Interviewer: How does a small protein grip a surface where charged lysines and arginines lie among leucines and aromatic rings? That is the problem at this site on the SH3 domain of human melanoma-derived growth regulatory protein.

The target sequence is: HPISMAVALQDYMAPDCRFLTIHRGQVVYVFSKLKGRGRLFWGGSVQGDYYGDLAARLGYFPSSIVREDQT

The starting minibinder, of 87 residues, is: GEIVYELDSEVGKIVSEDELDVFIAKQPPEIKAIYDRIKKNKNLKIQSGRKLDGDYLYILFIEKIKDKNGKTVYRVFIDKFKKEDIQ

Predicted starting complex, target first:
Amino acid sequence: HPISMAVALQDYMAPDCRFLTIHRGQVVYVFSKLKGRGRLFWGGSVQGDYYGDLAARLGYFPSSIVREDQT
Amino acid sequence: GEIVYELDSEVGKIVSEDELDVFIAKQPPEIKAIYDRIKKNKNLKIQSGRKLDGDYLYILFIEKIKDKNGKTVYRVFIDKFKKEDIQ
Repeated sequence: HPISMAVALQDYMAPDCRFLTIHRGQVVYVFSKLKGRGRLFWGGSVQGDYYGDLAARLGYFPSSIVREDQT
Repeated sequence: GEIVYELDSEVGKIVSEDELDVFIAKQPPEIKAIYDRIKKNKNLKIQSGRKLDGDYLYILFIEKIKDKNGKTVYRVFIDKFKKEDIQ
């Protein structure tokens, strides 16, 4: 289950398959917040992005490009 | 707490189709557990999964690609994070 939901403030192009490609305005479900290395990366999935078994496509993205909803 | 990406390399590990199962078997049991769960979807270009073992979060990514000769190979990434570095 995700720990939060966020909205993308800007586009982000995945540099490799570990990362998500995200477009501004998309909803991103956050599964983990990975601290480190001066750039904070979170793990999550873009709403509606499924594998064939209905599993969400997991990937990394910079936390700086989203606004997290407070719930 | 600083997050440490425990990558074998930034370009991933390239593994032939015949060697993938053997390569995964040499990894921590948590990685094999992820692999067994996600390999049901071998036709997908990218597969990923995660497993928390109490102290560590393990994440496995497998990308199906073609080598320079057009043969199917897999690019494998394995990331490991300490639990205290995750919210």

Designer: It has to cover the greasy patches without leaving buried polar groups unpaired. At the start, the binder's strands lay F61 and F77 against target C17 and R18, and I59 and F81 against target Y60. All structures and binding effects here are computed predictions, not experimental findings. Each step mutates the best binder so far, which we call the reference.

Interviewer: What happens with R to E at position 50 and E to Q at position 63?

Designer: Predicted affinity is slightly higher, and this becomes the reference. Both strand positions keep their partners: 50 rests on target L58, and 63 on target C17. Binder L7 also reaches target Y60. Removing an arginine may suit this basic surface, but the other mutation removes an acid, and their effects cannot be separated.

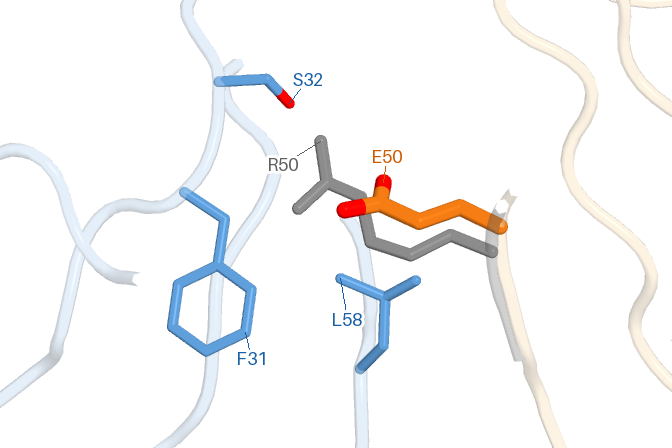
R to E at position 50, with the old side chain gray, the new one orange, and target F31, S32 and L58 blue. Here and below, any dashes link polar atoms that lie close in one sampled model; a bond that most other predictions lack is treated as absent in the text.

Interviewer: And S to T at position 48, V to K at position 73 and D to E at position 79?

Designer: That comes out slightly ahead in the prediction, so all three carry forward. Binder T48 keeps serine's hydrogen bonds to target Y51 and the L58 backbone, while position 73 stays off the interface. Like the aspartate, binder E79 engages target R18 and Y60, but it adds a salt bridge to target R37. Glutamate's longer reach is a plausible contributor.

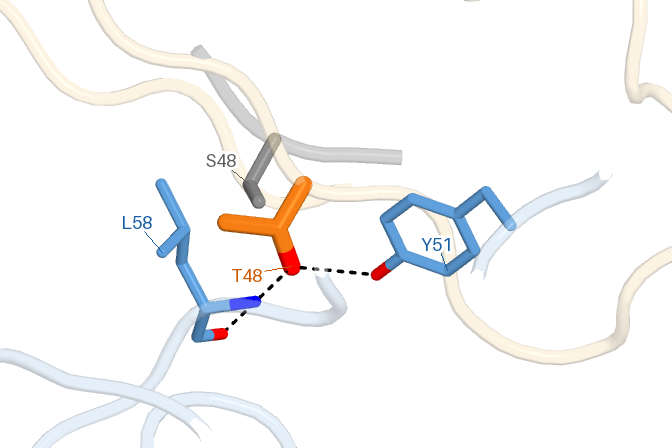
S to T at position 48, beside target Y51 and L58.

Interviewer: What about L to K at position 44 with T to F at position 48?

Designer: Predicted affinity is lower, and the reference stands. Binder L44 leans on target Y51 from a loop, whereas lysine only grazes target A55. Phenylalanine at 48 touches target L58, but threonine's hydrogen bonds are gone. Both mutations withdraw from target Y51, which may explain the loss.

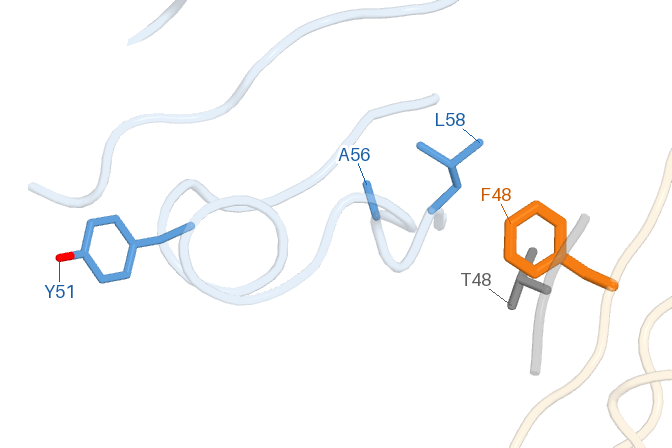
T to F at position 48, with target Y51, A56 and L58.

Interviewer: Suppose we take E to Y at position 6 and L to I at position 44?

Designer: The prediction is about level, so neither is kept. Binder E6 only brushes target R18, and tyrosine finds no lasting partner. Isoleucine preserves the nonpolar contact with target Y51, suggesting that either branched side chain serves. Elsewhere, binder T48 loses its hydrogen bonds to that tyrosine, while binder N41 meets target L54.

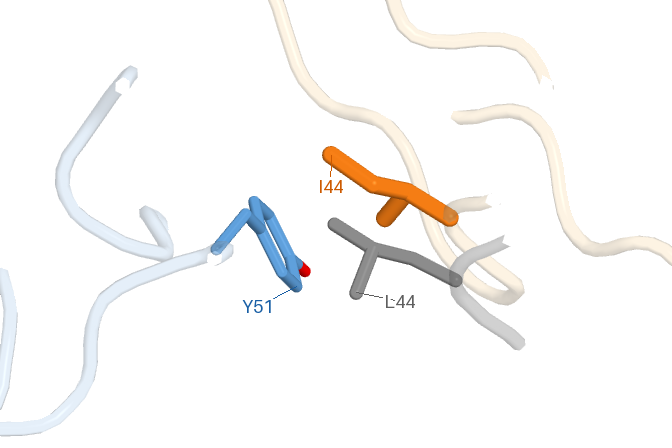
L to I at position 44, next to target Y51.

Interviewer: How about T to Y at position 48 and E to D at position 79?

Designer: The pair comes out behind in the prediction and is dropped. Tyrosine lies against target Y51 and L58 without threonine's hydrogen bonds. The shorter acid at 79 holds target R18 and Y60 but loses target R37, and the binder sits differently. Either loss of polar contacts could matter.

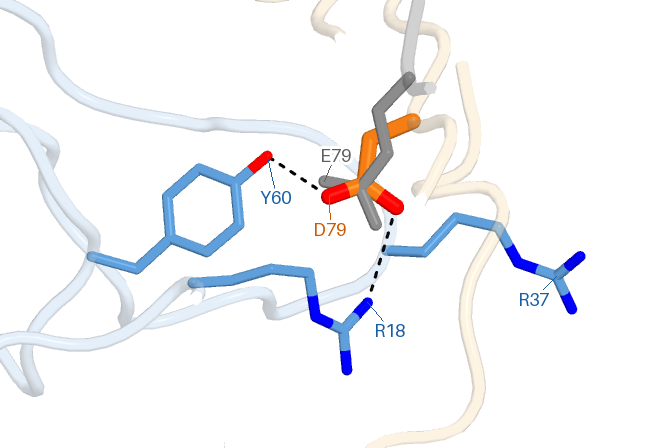
E to D at position 79, with target R18, R37 and Y60.

Interviewer: What comes of V to L at position 11, G to D at position 12 and N to D at position 43?

Designer: Predicted affinity is higher, making this the new reference. None of these positions holds a target contact before or after. The binder resettles, however, so that its E2 forms a salt bridge with target K33 and its V4 rests against the same lysine. Added negative charge might favor this placement, or replacing glycine might stiffen the first strand, but no single mutation can take the credit.

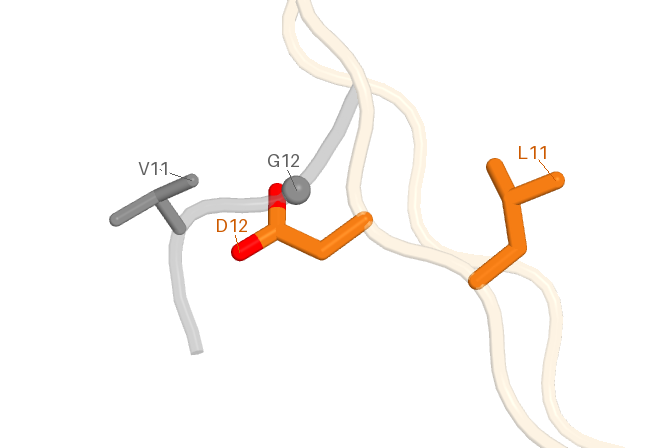
V to L at position 11 and G to D at position 12, with the old binder overlaid on the new pose and no target residue near enough to draw.

Interviewer: Then D to E at position 21 and I to V at position 38?

Designer: Predicted affinity is far lower, so the reference stays. Both are helix positions, away from the target in either form. Yet the binder moves: its E2 and V4 leave target K33, and its I3 meets target Y12 and P62. Even conservative mutations may alter how helices support a binding sheet, though the contacts do not show how.

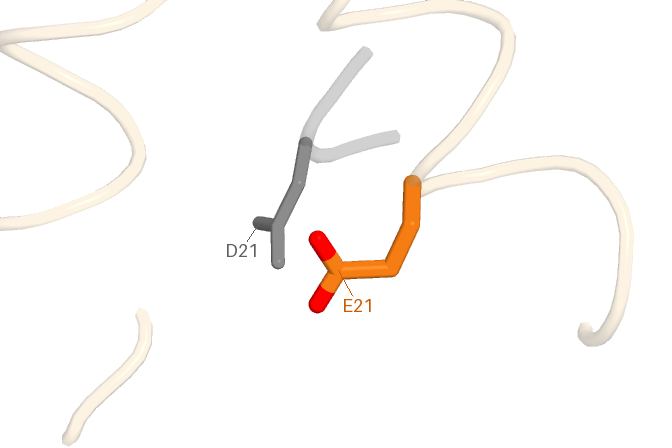
D to E at position 21, with no target residue close enough to show.

Interviewer: What if R to A at position 37 joins D to E at position 21 and I to V at position 38?

Designer: This too comes out far behind in the prediction and is discarded. Binder position 37 lies in a helix and, like the other two, has no stable target partner either way. The binder again moves and gives up those target K33 contacts, so the alanine offers no rescue.

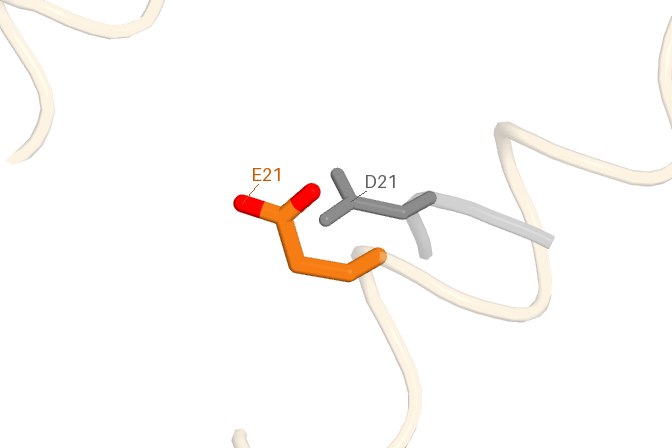
D to E at position 21, with no target residue in drawing range.

Interviewer: And I to F at position 24, I to V at position 38 and L to I at position 60?

Designer: Predicted affinity is lower, and none is retained. Neither the old nor the new residues engage the target, but binder E2 and V4 again leave target K33. Every step containing valine at 38 shows this rearrangement. That casts suspicion on it, although it never appears alone.

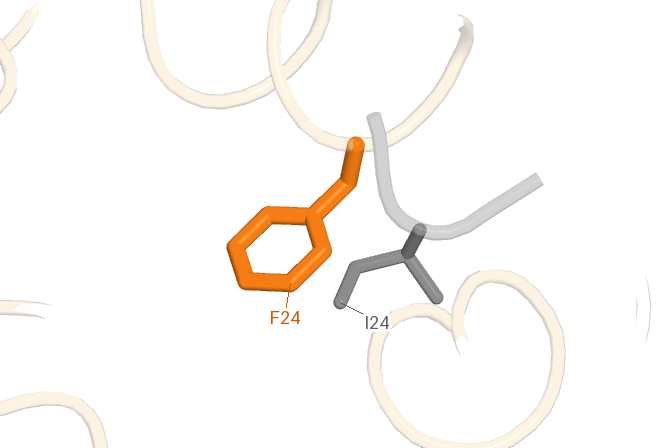
I to F at position 24, with no target residue near enough to appear.

Interviewer: What follows from K to D at position 45, T to S at position 48 and E to D at position 79?

Designer: They come out behind in the prediction, leaving the reference unchanged. Position 45 remains off the interface. In the current reference, binder T48 simply rests on target L58, and serine restores hydrogen bonds to target Y51 and the L58 backbone. But aspartate at 79 loses the salt bridge to target R18, and the repositioned binder loses the one to target K33. Local hydrogen bonds apparently cannot make up for losses elsewhere.

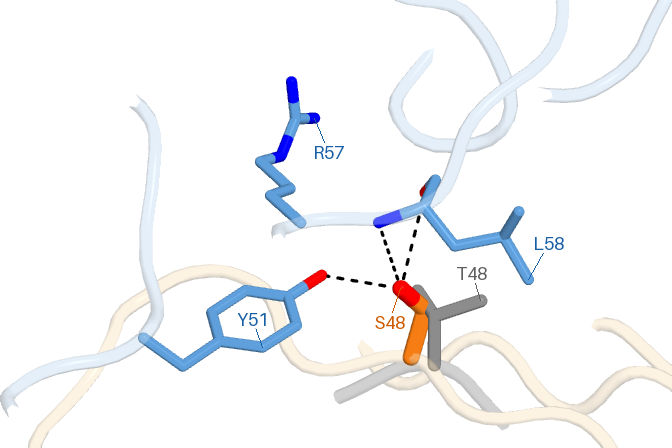
T to S at position 48, among target Y51, R57 and L58.

Interviewer: Take E to Q at position 2, V to Q at position 4 and Y to E at position 5. What then?

Designer: Predicted affinity is much lower, and the reference holds. There, binder E2 pairs with target K33, while binder V4 lies against target K33 and K35 and binder Y5 bonds to both, backbone to backbone. After mutation the segment relocates. Q2 meets target Y12 and M13, Q4 skims target F41, and E5 pairs with target R18 but sits near the like-charged target D16. Losing the strand pairing probably outweighs the new contacts.

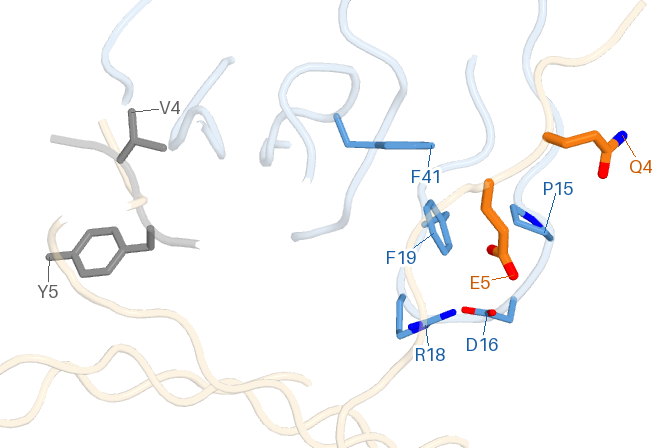
Y to E at position 5 and V to Q at position 4, with the old binder overlaid on the new pose near target P15, D16, R18, F19 and F41.

Interviewer: How do V to Y at position 4, F to Q at position 77 and F to W at position 81 fare?

Designer: They come out far behind in the prediction and are left out. Tyrosine keeps valine's contacts with target K33 and K35. Glutamine at 77 retains target R18 but loses C17, while tryptophan at 81 keeps target L34 and trades Y60 for G36 and R37. The phenylalanines may simply fit these patches better than a polar amide or a larger ring.

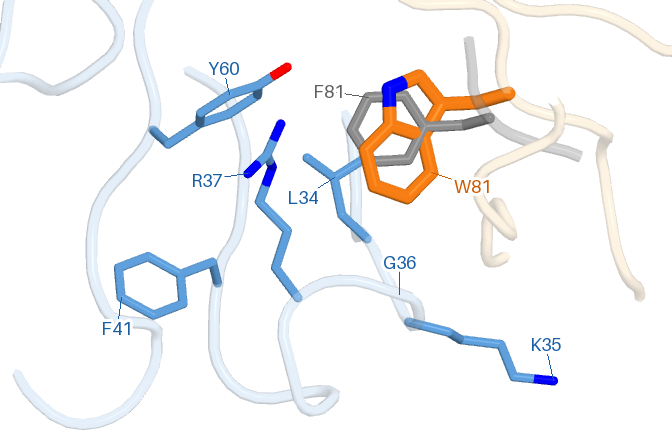
F to W at position 81, with target L34, G36, R37 and Y60 among the residues drawn.

Interviewer: What about just I to F at position 24 and L to I at position 60?

Designer: Predicted affinity is probably lower, so the reference remains. Neither position engages the target before or after, and the contacts offer no explanation. The repositioning seen when valine at 38 accompanies this pair is absent, which supports a role for that valine in the movement.

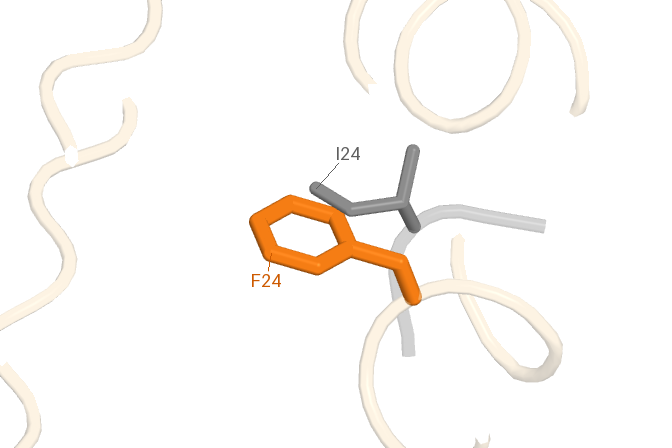
I to F at position 24, with no target residue close enough to include.

Interviewer: And E to S at position 6, K to Y at position 13 and T to I at position 48?

Designer: This step comes out behind in the prediction and is not adopted. Binder E6 lies along target K35, whereas serine scarcely reaches target F41. Position 13 stays out of contact. Isoleucine at 48 exchanges target L58 for R57 and a backbone hydrogen bond to Y51. The binder also slides and its E2 and V4 release target K33, which may be the greater cost.

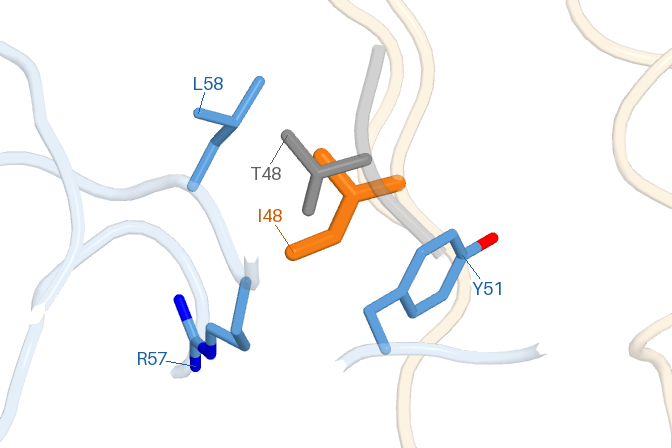
T to I at position 48, alongside target Y51, R57 and L58.

Interviewer: What of I to L at position 34, E to F at position 50 and F to H at position 77?

Designer: Predicted affinity is far lower, and the mutations are set aside. In the reference, position 34 is off the interface, E50 touches target L58, and F77 covers target C17 and R18. The mutant cannot be placed reliably, so there are no new contacts to interpret.

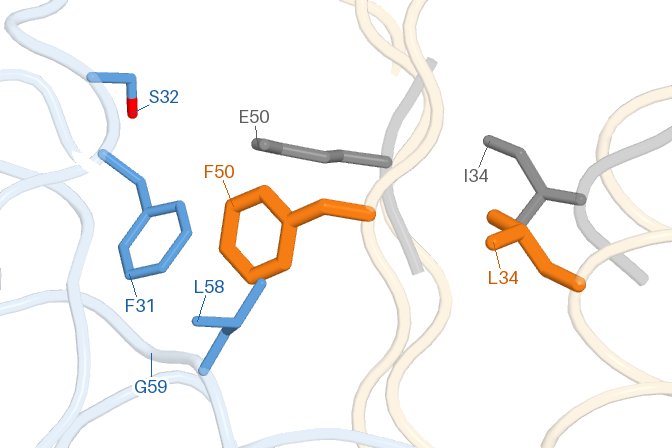
E to F at position 50 and I to L at position 34, with target F31, S32, L58 and G59.

Interviewer: Which design is best overall?

Designer: The reference from the sixth step, whose predicted affinity is far higher than the start's, with moderate confidence in its modelled interface. It carries L11, D12, D43, T48, E50, Q63, K73 and E79.

Its sequence is: GEIVYELDSELDKIVSEDELDVFIAKQPPEIKAIYDRIKKNKDLKIQTGEKLDGDYLYILFIQKIKDKNGKTKYRVFIEKFKKEDIQ

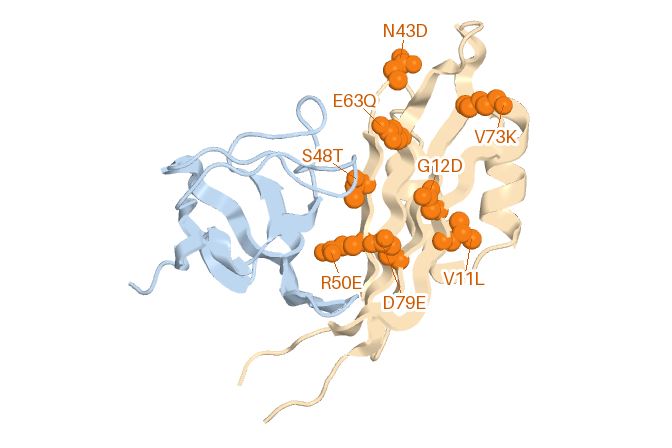
The final complex, with the target pale blue, the binder pale orange, and side chains that differ from the start as orange spheres.

Interviewer: So what does this target want from a binder?

Designer: The predictions favor a nonpolar sheet face bordered by acids. Binder I46, I59, F61, F77 and F81 cover the patch formed by target C17, R18, L34 and Y60, and leucine or isoleucine at 44 meets target Y51. Glutamates answer the target's basic residues: binder E2 pairs with K33, E84 with K35, E10 with R18 and R37, and E79 with R18. Binder Y5 and L7 pair their backbones with the target strand carrying K33 and K35, flanked by V4.

They disfavor disturbing that segment, putting bulky nonpolar or aromatic residues at 48, shortening the acid at 79, or replacing the phenylalanines at 77 and 81, though each lesson comes from combined mutations. They also favor care away from the interface, including keeping isoleucine at 38, because mutations there can change where the whole binder sits.